Student: A phenylalanine on a strand of oligo-1,6-glucosidase, our target, lies against several side chains of the starting nanobody.

The target sequence is: MPTDQNQVNVEKELASGKIFDYYQKLIKLRKNEKLISDGHIKMFLKDHPQVFAYERFLDNSDKKVLVFTNFYGKECQAKLPKEYVNKNYQVLISNYEHNSNQFKQEIILKPYEVLAVVI

The nanobody starts as: QVQLQESGGGLVQAGGSLRLSCAASGSTFGIVQSGWYRQAPGKEREFVAAISIDDTTKYADSVKGRFTISRDNAKNTVYLQMNSLKPEDTAVYYCAVGQPTYPLRPYWGQGTQVTVSS

What surrounds that ring?

Tutor: That is target Phe52, on a face shared with Tyr54, Thr69 and Phe71. Every structure and outcome here is computed, and none is measured. Numbering runs sequentially along each chain, not by an antibody scheme. The parent means the best design so far.

Student: What does p.Ala50Leu + p.Leu104Arg do, in CDR2 and CDR3?

Tutor: The design is far inferior by the score. In the parent, Ala50 rests against target Phe52 and Phe71, and Leu104 against target Ile93, Ser94 and Asn95. No reliable placement emerges for the variant, so crowding or an ill-suited charge is only a guess.

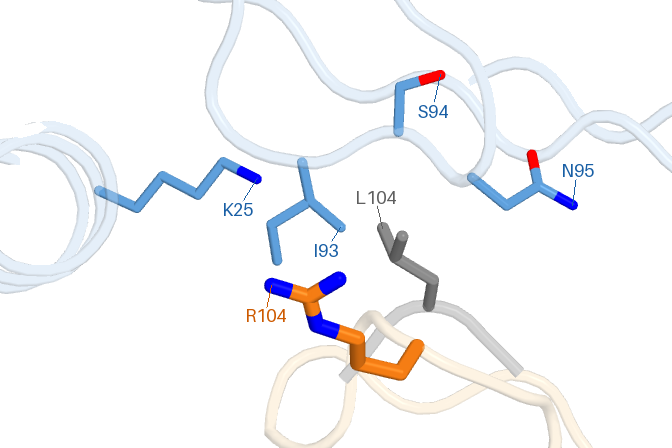
The p.Leu104Arg mutation is overlaid on the parent's pose, old side chain gray and new orange, with target Ile93, Ser94 and Asn95 blue. Here and below, any dashes link polar atoms that lie close in one sampled model; only those that persist from model to model count as bonds in the text.

Student: And p.Gly98Trp, in CDR3?

Tutor: It is superior by the score and becomes the parent. Glycine has no steady contact, whereas tryptophan reaches target Phe71, plausibly covering nonpolar surface with its broad ring. Binder Tyr102 also gains target Leu29.

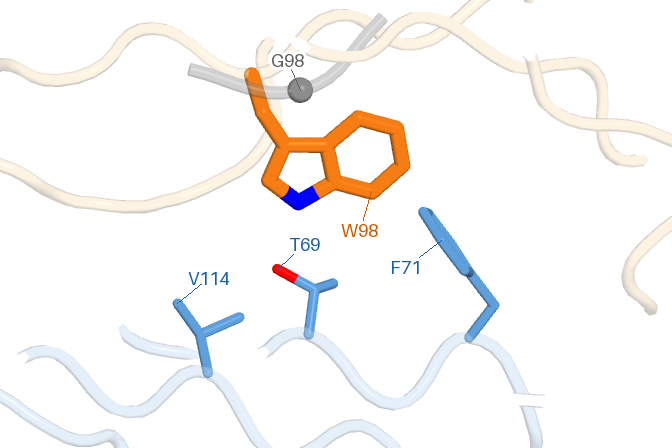
Here p.Gly98Trp appears with target Thr69, Phe71 and Val114.

Student: How about p.Pro103Tyr + p.Leu104Gly, in the same loop?

Tutor: The score is about level, so the parent stays. Unlike proline, Tyr103 reaches the target's helical Tyr22 and Lys25, but Gly104 gives up leucine's packing against target Ile93 and Ala116. The pose shifts, and gain and loss may cancel.

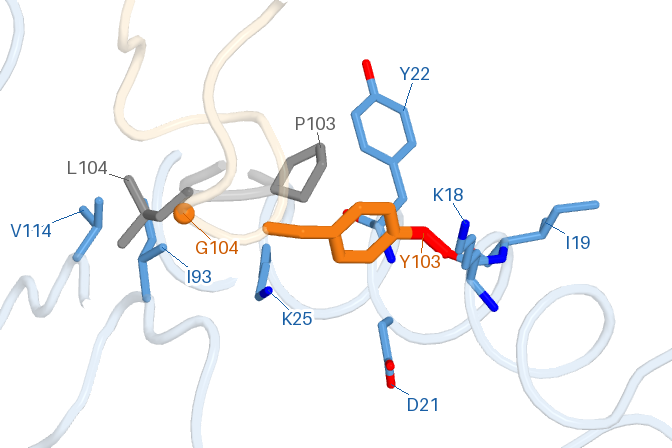
The parent overlays the p.Pro103Tyr + p.Leu104Gly pose, beside target Tyr22, Lys25 and Ile93.

Student: What of p.Asp54Gly + p.Pro100Leu, in CDR2 and CDR3?

Tutor: By the score it is far superior, and both mutations carry forward. Position 54 loses its salt bridge to target Lys46. Position 100 trades target Arg56 for Val67 and Ala116, nonpolar partners that suit leucine. The binder shifts, bringing its Phe29 onto target Ser37 and its Trp98 off target Phe71. Neither mutation can be credited alone.

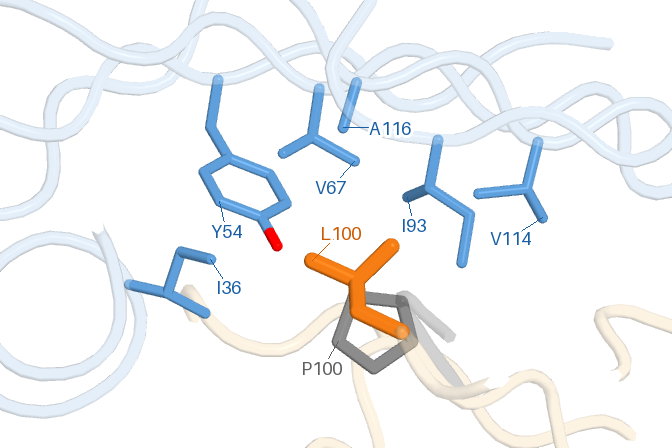
The parent overlays the new pose at p.Pro100Leu, beside target Ile36, Val67 and Ala116.

Student: What happens with p.Ser52Leu + p.Trp98Met?

Tutor: That design is far inferior. In CDR2, Leu52 keeps target Phe52 and adds Met43. Met98 retains target Tyr112 and Val114, but lacks tryptophan's contact with target Thr69 and its hydrogen bond to the Tyr112 backbone. Either the missing ring or the added bulk could be responsible.

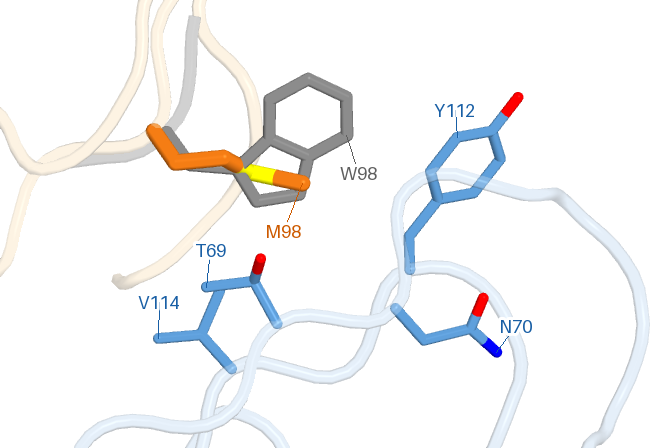
Target Thr69, Tyr112 and Val114 accompany p.Trp98Met.

Student: And p.Ser52Phe + p.Thr56Ser, both in CDR2?

Tutor: It comes out inferior by the score. Both positions still touch target Phe52, and the new ring adds target Phe71. However, the pose moves, and binder Gln33 and Ala50 lose target Phe52, suggesting that the ring displaces its neighbors.

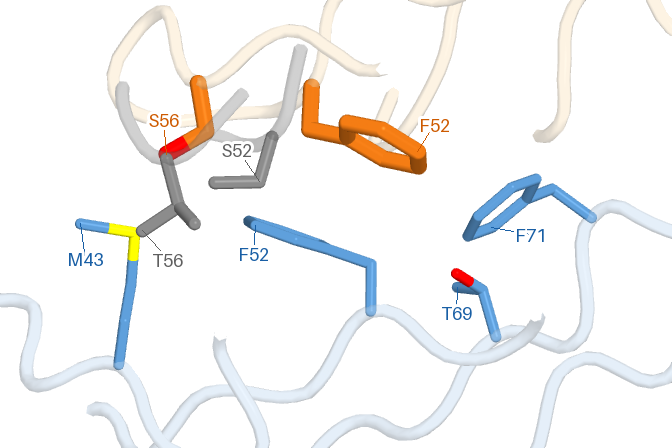
This view shows p.Ser52Phe + p.Thr56Ser with target Phe52 and Phe71.

Student: How does p.Gln33Phe + p.Pro106Gly fare, in CDR1 and CDR3?

Tutor: Superior by the score, it becomes the parent. Phe33 meets the same target residues as glutamine, Phe52, Thr69 and Phe71, and an aromatic side chain may suit those rings better. Gly106 gives up target Tyr112 and only grazes Gln7. Binder Val32 gains target Val67 and Thr69, and binder Phe29 gains target Ile36. Each mutation's share is unknown.

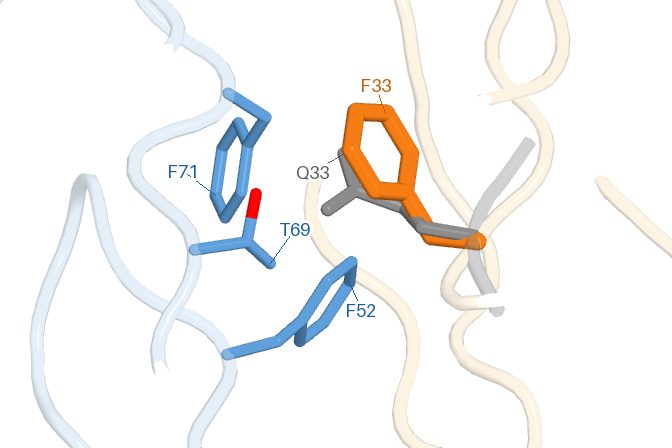
Target Phe52, Thr69 and Phe71 are drawn around p.Gln33Phe.

Student: What about p.Val32Phe + p.Phe33Leu, in CDR1?

Tutor: The pair is inferior. Phe32 exchanges target Thr69 for Val114, while Leu33 no longer reaches target Phe71. Binder Phe29 also loses target Glu33 and Ile36, so redistributing bulk may unsettle the loop.

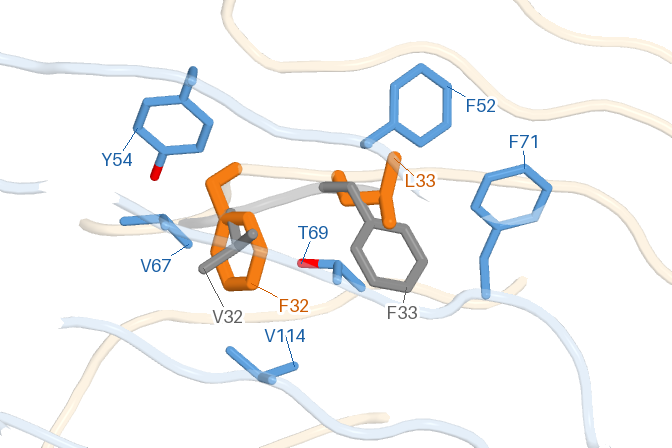
Here p.Val32Phe + p.Phe33Leu appears with target Phe52, Tyr54 and Phe71.

Student: And p.Trp98Tyr + p.Leu104Thr, in CDR3?

Tutor: By the score, this is inferior. Tyr98 preserves the contacts with target Tyr112 and Val114, but Thr104 loses target Ile93. Both replacements are smaller and may cover this largely nonpolar patch less fully.

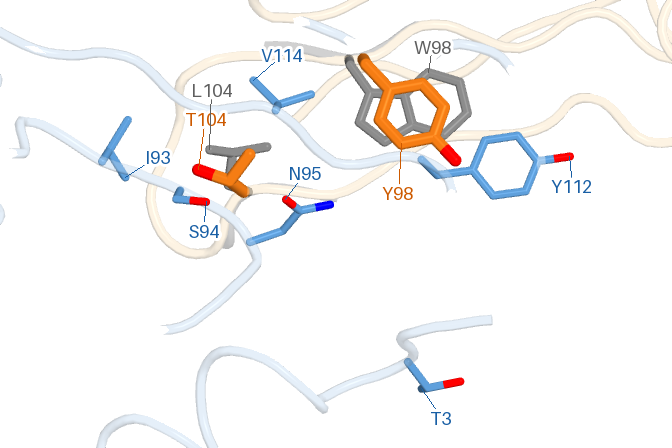
Target Ile93, Tyr112 and Val114 accompany p.Trp98Tyr + p.Leu104Thr.

Student: What does p.Ile51Tyr do in CDR2?

Tutor: It makes the design inferior. Either side chain merely brushes target Phe52, so direct contacts do not explain this. CDR1 loses target Glu33, Ile36 and Tyr54, which hints at an indirect effect.

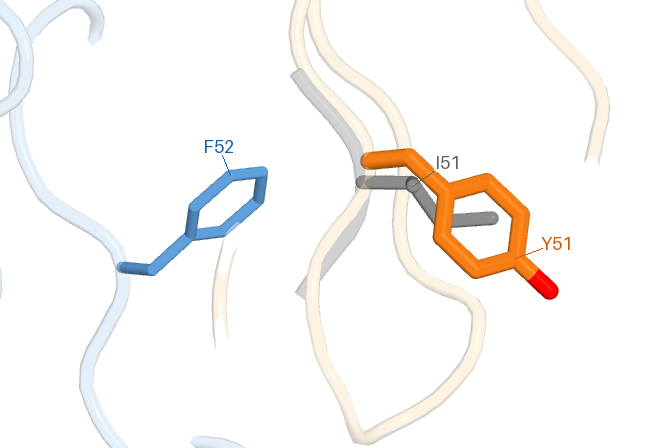
This view shows p.Ile51Tyr with target Phe52.

Student: How about p.Phe29Gln + p.Tyr102Ile, in CDR1 and CDR3?

Tutor: The result is far inferior by the score. Phe29 lies against the target's helical Glu33, Ile36 and Ser37, whereas glutamine finds no lasting partner. Ile102 keeps target Tyr22 and Lys25 but swaps Val10 and Ile93 for Leu26 and Leu29. Either lost ring could matter.

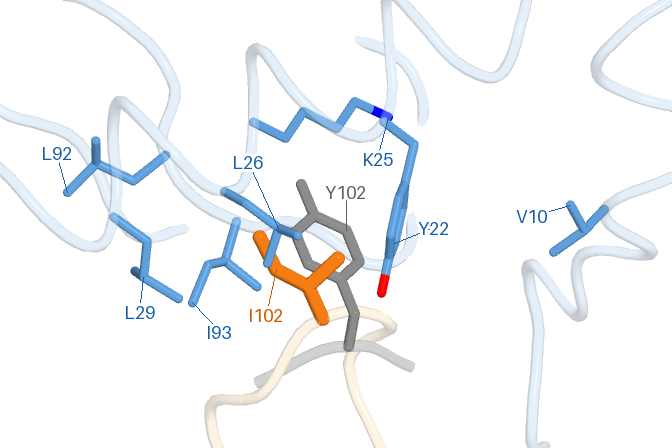
Target Val10, Tyr22, Lys25 and Leu29 are drawn around p.Tyr102Ile.

Student: And p.Tyr102Asn alone?

Tutor: It is far inferior. Tyrosine spans target Val10, Tyr22, Lys25 and Ile93, while the small, polar asparagine scarcely reaches Tyr22. The pose shifts and CDR1 loses contacts, suggesting that the ring helps seat the whole binder.

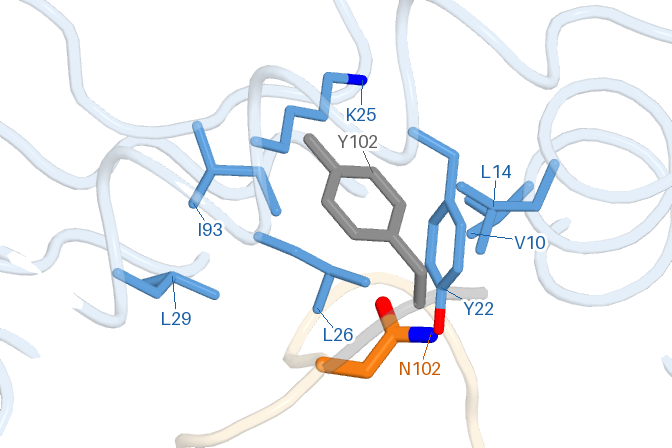
Here p.Tyr102Asn appears with target Val10, Tyr22, Lys25 and Ile93.

Student: What of p.Pro103Phe + p.Gly106Ala, in CDR3?

Tutor: The score marks it far inferior. Proline rests on target Val10, but phenylalanine only skims target Leu29 and Ile93, and Ala106 has no steady contact. Binder Tyr102 gains target Arg30 and Glu33. Proline and glycine both influence backbone shape, so the loop may be rearranged.

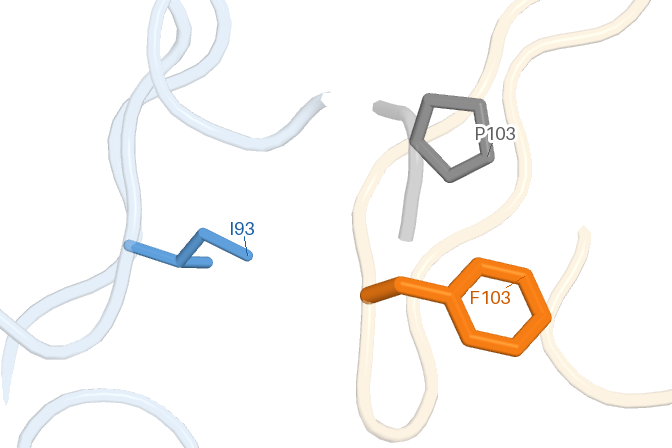
The parent overlays the new pose at p.Pro103Phe, beside target Ile93.

Student: How does p.Ile51His + p.Ser52Thr fare, in CDR2?

Tutor: It is inferior to the parent. His51 loses a faint touch on target Phe52, while Thr52 packs there as serine does. CDR1 again loses target Glu33, Ile36 and Tyr54, so Ile51 may support the binder's own structure.

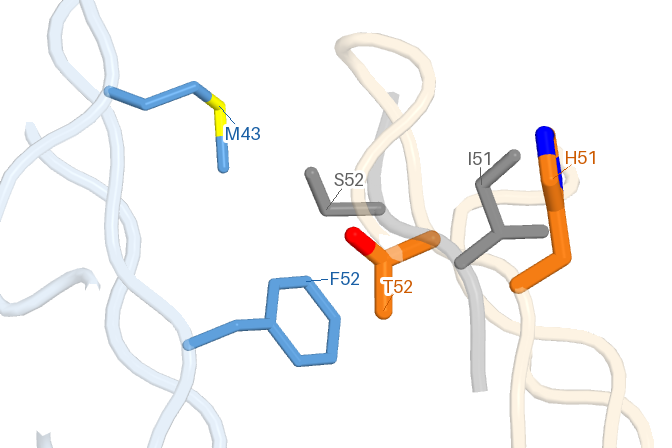
Target Met43 and Phe52 accompany p.Ile51His + p.Ser52Thr.

Student: And p.Val32Met + p.Trp98Met?

Tutor: This design is inferior by the score. Met32 trades target Thr69 for Val114, and Met98 trades target Tyr112 for Pro2. The binder's framework Tyr37 loses Tyr112 too. Flexible chains may fit less snugly than the valine and tryptophan they replace.

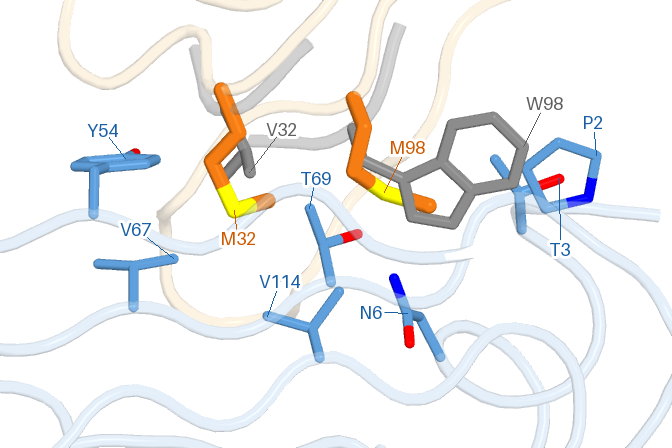
This view shows p.Val32Met + p.Trp98Met with target Pro2, Tyr54 and Val114.

Student: What happens with p.Gly54Leu + p.Trp98Val?

Tutor: It proves far inferior by the score. Leu54 packs against target Ile41 and Met43, which glycine hardly reaches, but Val98 loses target Tyr112 and only grazes Val114. Valine is probably too short, though Leu54 may also contribute.

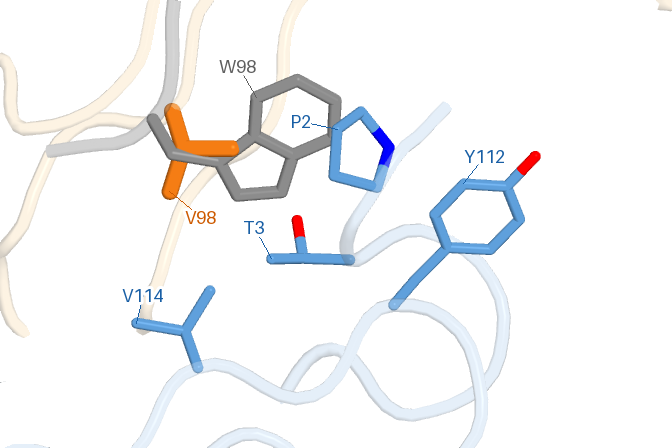
Target Tyr112 and Val114 are drawn beside p.Trp98Val.

Student: What about p.Gly106Asn, in CDR3?

Tutor: It is inferior. Glycine lightly touches target Gln7, asparagine holds nothing steadily, and binder Leu100 loses target Ile36. These small changes explain little, but the loop may need glycine's backbone freedom.

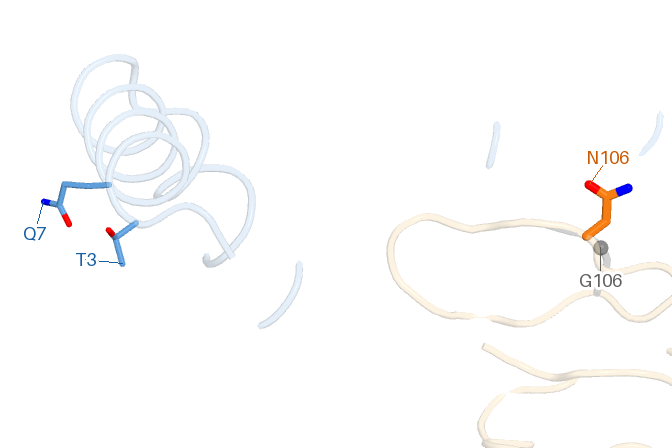
Here p.Gly106Asn appears with target Thr3 and Gln7.

Student: Which design is best overall?

Tutor: The one carrying p.Gln33Phe + p.Asp54Gly + p.Gly98Trp + p.Pro100Leu + p.Pro106Gly. It is far superior to the start by the score, with a confidently predicted interface.

Its sequence is: QVQLQESGGGLVQAGGSLRLSCAASGSTFGIVFSGWYRQAPGKEREFVAAISIGDTTKYADSVKGRFTISRDNAKNTVYLQMNSLKPEDTAVYYCAVWQLTYPLRGYWGQGTQVTVSS

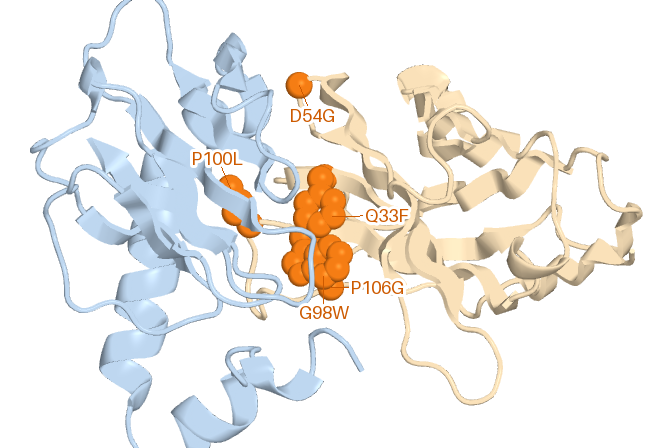
The final complex shows the target pale blue, the binder pale orange and side chains differing from the start as orange spheres.

Student: So what does this target want from a binder?

Tutor: The predictions favor broad aromatic and nonpolar packing. Single mutations give the clearest support to binder Trp98, which ends up against target Tyr112 and Val114, and binder Tyr102, against target Val10, Tyr22, Lys25 and Ile93. Paired mutations suggest phenylalanine at 33 for target Phe52 and Phe71, phenylalanine at 29 for target Ile36, and leucines at 100 and 104 around target Ile93. Binder Tyr37 and Lys58 add hydrogen bonds to the target's backbone, while the starting salt bridge appears dispensable.

Around these anchors, the predictions favor compact binder residues at 32, 50, 52 and 54, and keeping Ile51, Pro103 and Gly106. They disfavor shrinking the aromatic anchors or adding bulk beside target Phe52, where a new local contact can come with losses elsewhere.